Side-chain changes in an antibody Fv directed at a glutaredoxin domain

The target was a glutaredoxin domain-containing protein from Stomatobaculum: MAKEILLFTRDDCGYCAKAHKGIRELMEENPVYKTLHIREVEETREPEFIEKFDYYAVPTLYLGGVKKFEAHIGMGYDEIKTAVKRVFDEALD

The starting binder was an antibody Fv, comprising VH and VL: VH: QVQLVQSGAEVKKPGASVKVSCKASGYTSIRLVIHWVRQAPGQGLEWMGYILIYNGVTKYNEKFKGKATMTSDTSASTAYMELSSLRSDDTAVYYCARQDADSDYGMDYWGQGTTVTVSS VL: DIVMTQSPSTLSASVGDRVTITCKASQSISDDLAWYQQKPGKAPKLLISDASSLASGVPSRFSGSGSGTEFTLTISSLQPDDFATYFCQQGYKLPLTFGQGTKLEIK

Here is the predicted structure of the unmutated complex.
Amino acid sequence: MAKEILLFTRDDCGYCAKAHKGIRELMEENPVYKTLHIREVEETREPEFIEKFDYYAVPTLYLGGVKKFEAHIGMGYDEIKTAVKRVFDEALD
Amino acid sequence: QVQLVQSGAEVKKPGASVKVSCKASGYTSIRLVIHWVRQAPGQGLEWMGYILIYNGVTKYNEKFKGKATMTSDTSASTAYMELSSLRSDDTAVYYCARQDADSDYGMDYWGQGTTVTVSS
Amino acid sequence: DIVMTQSPSTLSASVGDRVTITCKASQSISDDLAWYQQKPGKAPKLLISDASSLASGVPSRFSGSGSGTEFTLTISSLQPDDFATYFCQQGYKLPLTFGQGTKLEIK
């Protein structure tokens, strides 16, 4: 049974756009990823989640309540897509 | 309007240390990142590292680990960079520049620079 | 480290000229490239982000293009205020790195 992925984002976030593109490409390349339970939280619309989670940059991915990935300045598209894929693969395992 | 104001010029002897400050005013956020970039006389730009002001998280260019120490004061929206064991080839202008942590726009606001001169 | 190589190192031109400056990355950086302008004694100023996005307040005579490993900055009609040094910078991978600079001089 796949664990829930929690994806924190902000509108107008360039790294978030890279993550969304990476997610779309991963799901096209391997349709099993479409079975994943991904909840996206836009932090300005759901600010109550910020207090419950320990992150300082977006995009950030949690799996089963554990932070697996947090973006930083100097991450290119390939690094972001690779990090998303690792989380997806772990969630399927 | 966002503004970055740096501390004044410093003249130091070899072996001393110096601490440069960079105060951000205007728009500030918990995702404010301050980069430090150096420019030796007549040379190009060299990225030293950055600090995320709110939580003090740093990333260093490996070349400057052990030379530079970056800290912050969140309540004052101020970043600091300390250079230790100064040598003459540390003579440069040191800039701070801001970027939002979730932005890939580059360094959109720059401080005026702090000239550090190391002479025997 | 990703090496950014600019050409030419110095460019002489006249007011009204169209000029191009190139920047090559030692590996693909997608479109994660910024351009900066620096005048003597002043801090750099952001001109372009993401290879082609003009920063706020930058005149429309500036444009950028490219992706992957090759990028260009173009000034369509050179003005007196444009004589400066120009730097490219990759944002794809740490450490962030700058090109060595291109000095644009009046002919």
């Amino acid at each position: 049974m796949a664990k829930e992925i929690l994806l924190f984002t902000r509108d107008d976030c360039g790294y978030c756009a890279k993550a969304h593109k990476g997610i779309r490409e991963l799901m096209e390349e391997n349709p099993v990823y479409k079975t994943l339970h991904i909840r996206e939280v836009e932090e300005t619309r759901e600010p109550e989640f910020i207090e419950k989670f320990d992150y300082y940059a977006v995009p950030t991915l949690y799996l089963g309540g554990v932070k697996k990935f947090e973006a930083h300045i100097g991450m290119g598209y390939d690094e972001i897509k690779t990090a998303v894929k690792r989380v997806f693969d772990e969630a399927l395992d | 309007q966002v503004q970055l104001v740096q501390s004044g010029a410093e003249v130091k002897k070899p072996g001393a240390s110096v601490k440069v400050s960079c105060k951000a005013s205007g728009y500030t956020s918990i995702r404010l990142v301050i980069h430090w970039v150096r420019q030796a006389p007549g040379q190009g730009l060299e990225w030293m590292g950055y600090i995320l002001i709110y939580n003090g998280v740093t990333k260093y260019n490996e070349k400057f680990k052990g030379k530079a120490t970056m800290t912050s004061d969140t309540s004052a929206s101020t970043a600091y960079m300390e250079l230790s064991s100064l040598r003459s080839d540390d003579t440069a202008v040191y800039y701070c520049a801001r970027q939002d942590a979730d932005s890939d726009y580059g360094m959109d606001y720059w401080g005026q620079g702090t000239t550090v001169t190391v002479s025997s | 480290d990703i090496v950014m190589t600019q050409s030419p190192s110095t460019l002489s031109a006249s007011v009204g000229d169209r000029v191009t400056i190139t920047c090559k990355a030692s590996q693909s950086i997608s479109d994660d490239l910024a351009w900066y302008q620096q005048k003597p004694g002043k801090a750099p100023k952001l001109l372009i982000s993401d290879a082609s996005s003009l920063a706020s307040g930058v005149p429309s005579r500036f444009s950028g293009s490219g992706s992957g490993t090759e990028f260009t900055l173009t000034i369509s009609s050179l003005q007196p205020d444009d004589f400066a040094t120009y730097f490219c910078q990759q944002g794809y991978k740490l450490p962030l790195t700058f090109g060595q600079g291109t000095k644009l001089e009046i002919k």

The site consisted mostly of target loops, which carried Arg10, Asp12, Cys13, Glu43, Tyr55 to Val58 and His72 to Gly76. Helices contributed Gly14, Tyr15, Lys18, Ile50 and Tyr77 to Glu79. Numbering is sequential along each chain and follows no antibody convention. Binder residues are marked VH or VL, and unmarked residues belong to the target.

All structures and binding outcomes were computational predictions, and none was measured. Each design was made from, and compared with, the best one so far, called the template.

The first design had isoleucine in place of VH Leu52, which only grazed the target's Tyr56. This change was predicted to yield a far looser binder. No pose could be assigned with confidence, and so slight a contact does not explain the loss, although branching nearer the backbone may have disturbed CDR-H2.

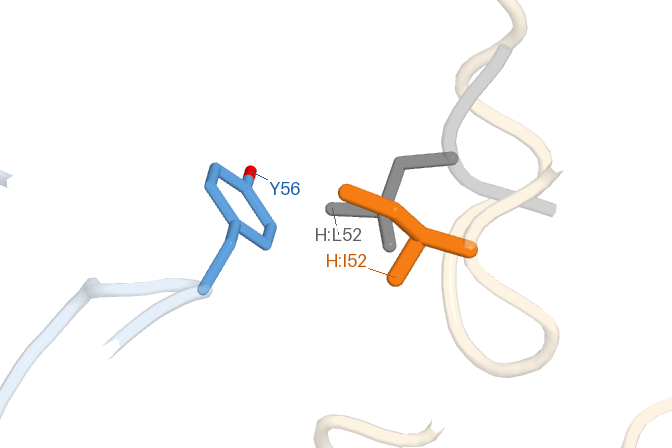
Isoleucine in place of VH Leu52, with the old side chain in gray, the new one in orange and target Tyr56 in blue. Dashes in these pictures mark polar contacts in a single prediction; the description keeps to bonds found in a majority of the models.

Leucine was next put in place of VL Tyr92, which lay against Gly76, shared a backbone hydrogen bond with it and also hydrogen-bonded to Asp78. The modelled complex bound far less tightly than the template. Its geometry was uncertain, but leucine presumably could not replace a flat ring with a polar tip.

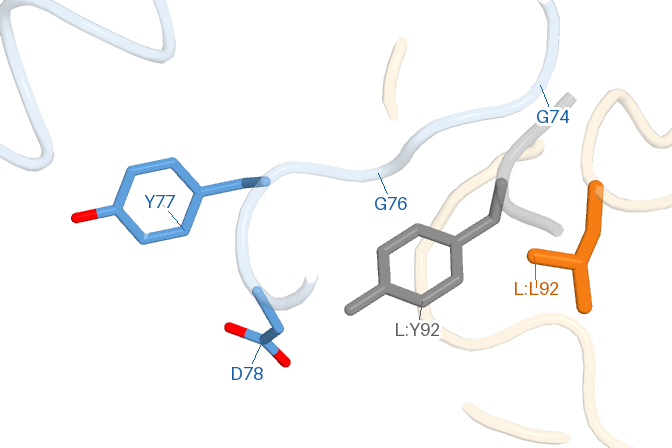
Leucine in place of VL Tyr92, with target Gly74, Gly76, Tyr77 and Asp78.

Another design carried phenylalanine in place of VH Tyr50, which rested on Ile73. With this change, the predicted hold on the target loosened greatly. No reliable pose emerged. Since only a hydroxyl was removed, that group probably had a role which the contact with Ile73 does not reveal.

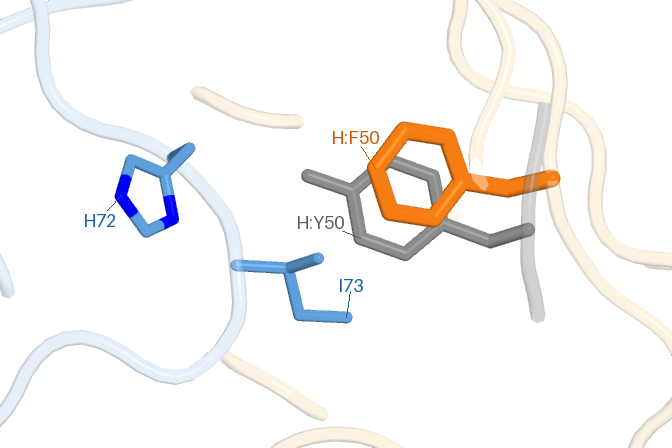
Phenylalanine in place of VH Tyr50, with target His72 and Ile73.

Glutamate was tried in place of VL Asp32, a salt-bridge partner of Lys18. The computed affinity came out behind that of the template. The bridge survived, but VH Asp102 lost contact with Cys13, VH Asp104 lost its own bridge to Lys18, and VL Tyr92 lost its hydrogen bond to Asp78. The longer acid may have kept its partner at the cost of shifting its surroundings.

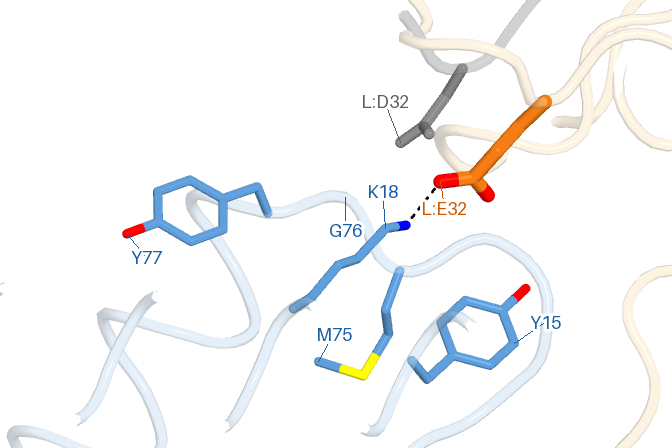
Glutamate in place of VL Asp32, with target Tyr15, Lys18 and Met75 to Tyr77.

Tyrosine was then set in place of VH Asp104, which lay against Gly14 and Tyr15 and paired with Lys18. In this variant, interaction with the target was predicted to be strongly disfavoured. The complex could not be modelled confidently, perhaps because a large ring did not fit so close to the helix.

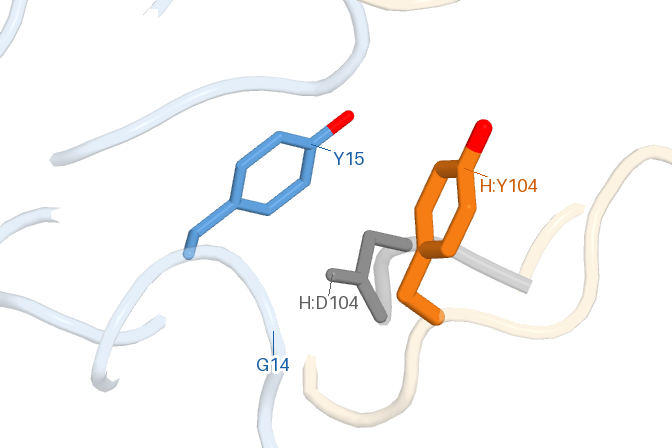
Tyrosine in place of VH Asp104, with target Gly14 and Tyr15 and the old binder superposed on the new pose.

The next design had serine in place of VH Asp102, which formed a salt bridge with Arg10, touched Cys13 and Val58, and shared a backbone hydrogen bond with Gly14. The computed verdict was beneficial, and this design became the template. The serine sat against Val58 and hydrogen-bonded to its backbone, while VH His35 gained contact with Ile73. A small, neutral hydrogen-bonding group apparently suited this spot better than a carboxylate, which is costly to strip of water.

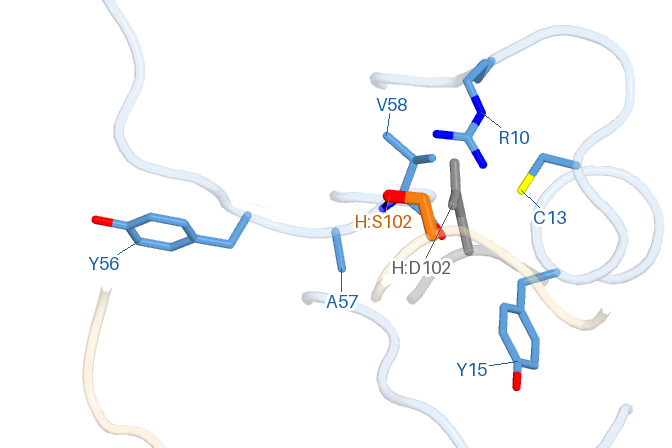
Serine in place of VH Asp102, with target Arg10, Cys13, Tyr15 and Tyr56 to Val58.

Threonine followed in place of VH Asp104, which in this template touched Gly14 and Tyr15 without bridging to Lys18. The change yielded a tighter predicted binder and was carried forward. Threonine kept both contacts, suggesting that a compact neutral residue served better here than an unpaired charge.

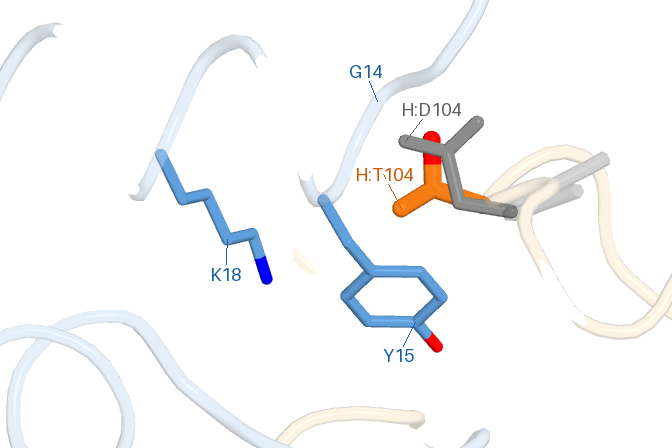
Threonine in place of VH Asp104, with target Gly14, Tyr15 and Lys18.

Tyrosine was then tried in place of VH Thr104, the neighbour of Gly14 and Tyr15. The resulting complex was expected to bind far less tightly than the template. The tyrosine met Cys13 and Gly14 but no longer Tyr15, and hydrogen bonds from VH Arg31 and VL Lys93 to the backbones of Tyr56 and Gly74, respectively, disappeared. Its bulk probably displaced the binder across the site.

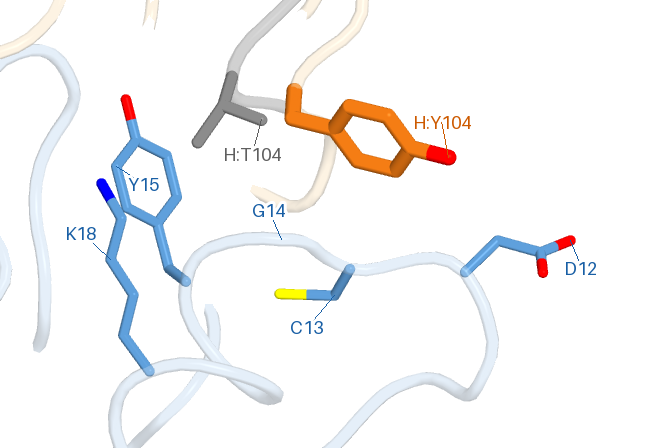
Tyrosine in place of VH Thr104, with target Asp12 to Tyr15 and Lys18.

Aspartate was put in place of VH Ala101, which lightly brushed Tyr15, Tyr56, Ala57 and Ile73. With it, the modelled hold on the target loosened sharply. No dependable pose was found, and these largely nonpolar surroundings likely offered neither room nor a partner for a charge.

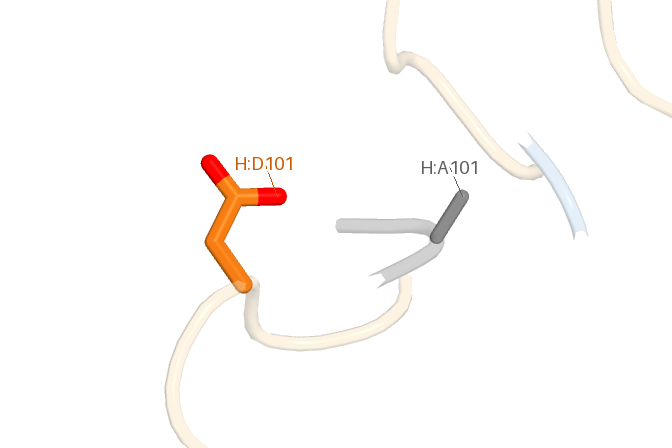
Aspartate in place of VH Ala101, with the old binder superposed on the new pose.

One design combined aspartate in place of VH Asn55, which touched Tyr56, with histidine in place of VH Thr104, which touched Gly14 and Tyr15. Its predicted affinity came out far behind the template's, and its pose was uncertain. Another ring at VH position 104 may have crowded the helix, but the two changes could not be separated.

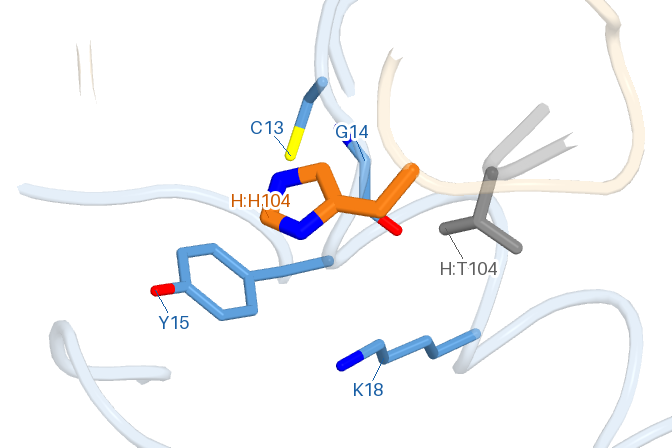
Histidine in place of VH Thr104, with target Cys13 to Tyr15 and Lys18 and the old binder superposed on the new pose.

Leucine in place of VH Gln99, which rested on Ile73, was paired with histidine in place of VL Tyr92, the partner of Gly76 and Asp78. Under these changes, interaction was computed to be strongly disfavoured. No trustworthy pose resulted. The earlier replacement of VL Tyr92 makes its loss a plausible cause, though either change could have been responsible.

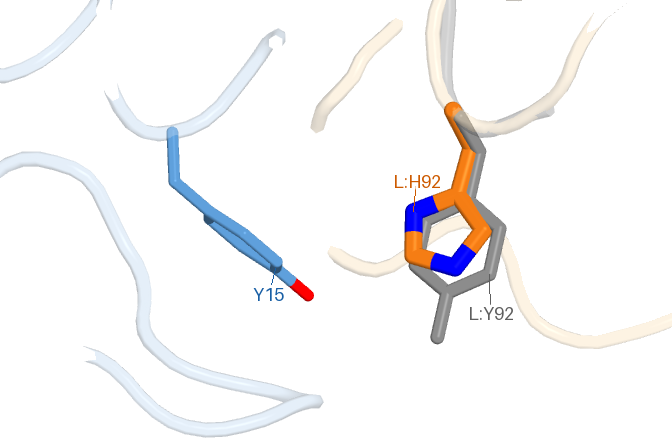
Histidine in place of VL Tyr92, with target Tyr15 and the old binder superposed on the new pose.

Aspartate was introduced in place of VL Ser30, which had no consistent contact with the target. The prediction judged the change beneficial, and it entered the template. The aspartate only skimmed Tyr77, too little to explain the gain, although longer-range attraction to Lys18 may have contributed.

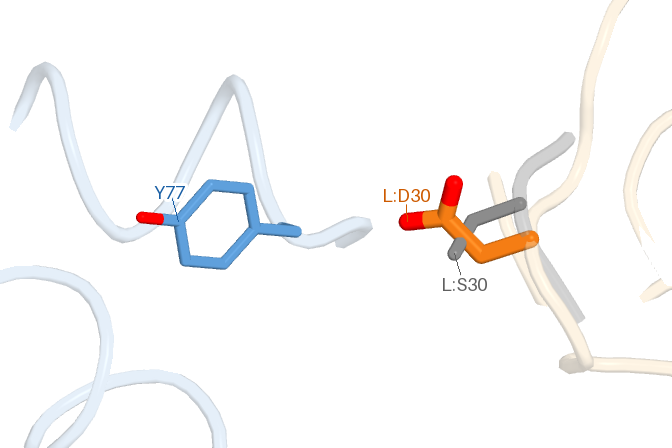
Aspartate in place of VL Ser30, with target Tyr77.

Isoleucine was tested in place of VH His35, which lay against Ile73. This yielded a binder predicted to be roughly equivalent to the template, which was retained. The isoleucine made no lasting contact with the target, so the histidine's contact seemed to contribute little.

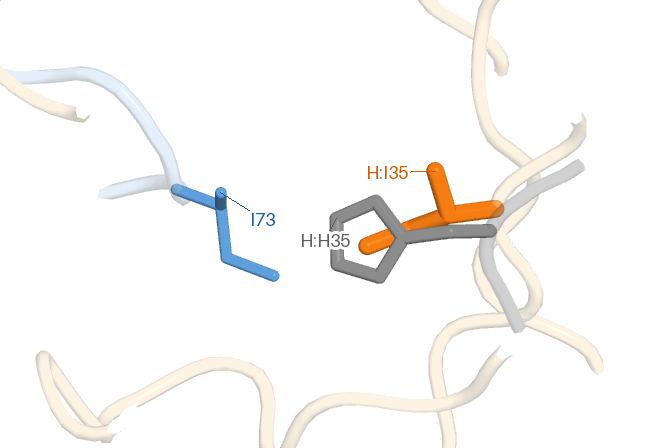
Isoleucine in place of VH His35, with target Ile73.

A further design had glycine in place of VH Gln99, which touched Ile73, and leucine in place of VH Ser102, which hydrogen-bonded to Val58. The modelled complex bound far less tightly than the template and had no well-defined pose. Glycine may have slackened CDR-H3, and leucine has no hydroxyl to offer Val58, but neither effect was isolated.

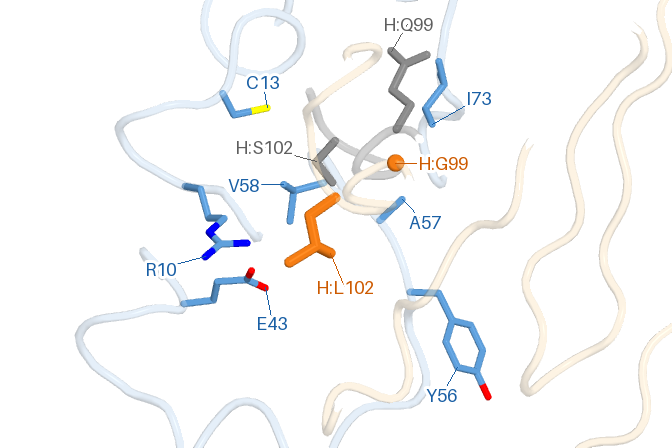
Leucine in place of VH Ser102 and glycine in place of VH Gln99, with target residues including Arg10, Cys13, Val58 and Ile73.

Aspartate in place of VH Thr104, beside Gly14 and Tyr15, was combined with asparagine in place of VL Lys93, whose backbone hydrogen-bonded to that of Gly74. With both, the predicted hold loosened. The aspartate kept the helix contacts, whereas the asparagine lost the hydrogen bond and merely brushed Gly74, Gly76 and Glu79. Aspartate had already ranked below threonine here, so the asparagine's share remained unclear.

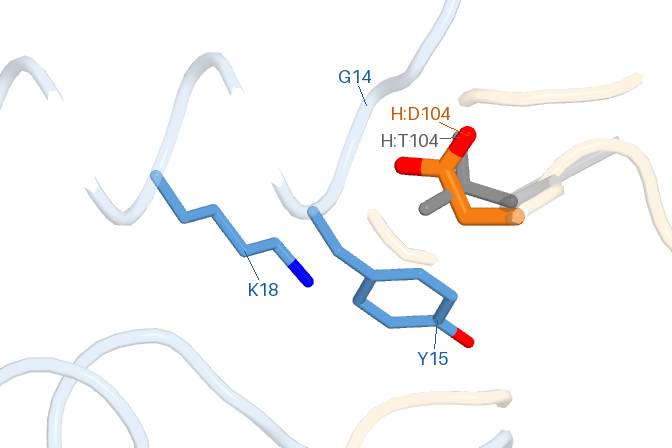
Aspartate in place of VH Thr104, with target Gly14, Tyr15 and Lys18.

Glycine in place of VH Tyr54, which lay against Tyr56, was combined with arginine in place of VL Lys93, the backbone partner of Gly74. The computed affinity came out ahead, and both changes passed into the template. The arginine kept the backbone bond and added a salt bridge to Asp78, while the glycine scarcely reached Tyr56 and VH His35 left Ile73. The new bridge is a plausible source of the gain, but neither change was tested alone.

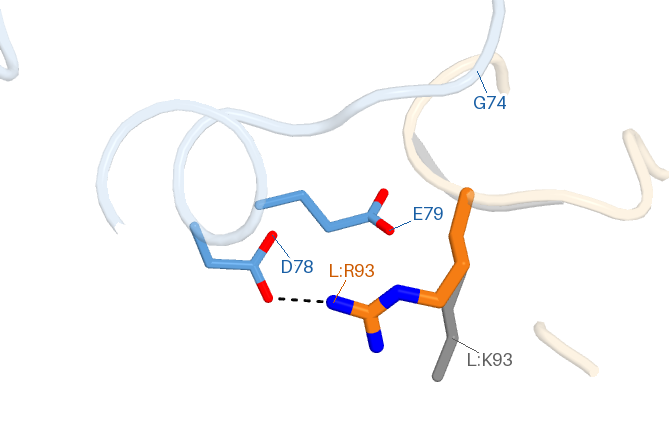
Arginine in place of VL Lys93, with target Gly74, Asp78 and Glu79.

Tryptophan was put in place of VH Arg31, which formed a salt bridge with Glu43 and rested on Tyr56. In this variant, interaction was expected to be strongly disfavoured. Tryptophan kept the Tyr56 contact but lost the bridge. New polar contacts from VL to Gly74, Asp78 and Glu79 did not compensate, which suggests that the charge pair mattered or that the ring fitted poorly.

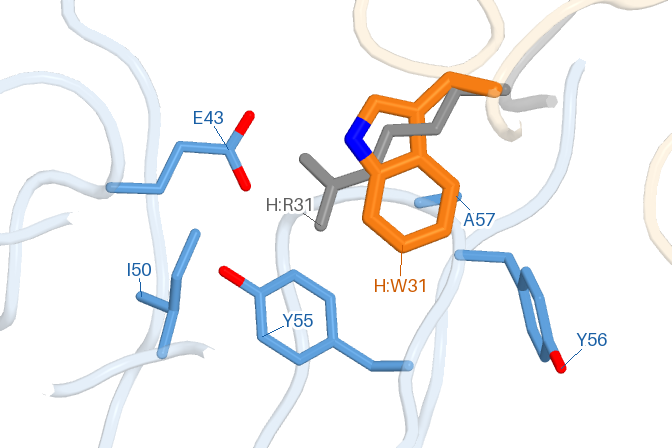
Tryptophan in place of VH Arg31, with target Glu43, Ile50 and Tyr55 to Ala57.

The best design overall differed from the start in carrying VH Gly54, VH Ser102, VH Thr104, VL Asp30 and VL Arg93. It was predicted to bind far better than the starting Fv, through a confidently modelled interface.

Its sequence was: VH: QVQLVQSGAEVKKPGASVKVSCKASGYTSIRLVIHWVRQAPGQGLEWMGYILIGNGVTKYNEKFKGKATMTSDTSASTAYMELSSLRSDDTAVYYCARQDASSTYGMDYWGQGTTVTVSS VL: DIVMTQSPSTLSASVGDRVTITCKASQSIDDDLAWYQQKPGKAPKLLISDASSLASGVPSRFSGSGSGTEFTLTISSLQPDDFATYFCQQGYRLPLTFGQGTKLEIK

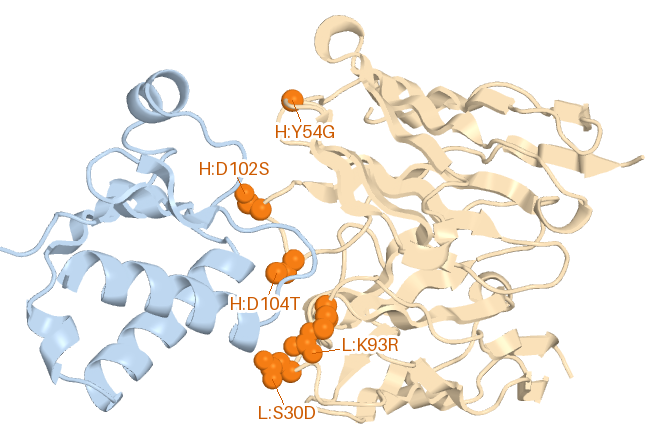
The whole final complex, with the target in pale blue, the binder in pale orange and the side chains that differ from the start as orange spheres.

Taken together, the predictions favoured a binder that covered the target's Tyr56 and Ile73 and paired with the surrounding charges. In the best design, VH Ile30, VH Arg31, VH Leu52 and VH Asn55 met Tyr56, while VH Val33, VH Tyr50 and VH Gln99 met Ile73. Salt bridges joined VH Arg31 to Glu43, VH Asp100 to Arg10, VL Asp32 to Lys18 and VL Arg93 to Asp78, and the backbones of VL Tyr92 and VL Arg93 bonded to Gly76 and Gly74. Near Val58 and the helix at Gly14, the predictions preferred small, neutral, hydroxyl-bearing residues, namely VH Ser102 and VH Thr104, and at the rim they preferred aspartate to serine at VL position 30. They disfavoured a bulky ring at VH position 104, an acid in place of VH Ala101, tryptophan in place of VH Arg31 and the loss of VL Tyr92. Even conservative replacements of VH Tyr50, VH Leu52 and VL Asp32 weakened predicted binding, so those side chains were best left as they were.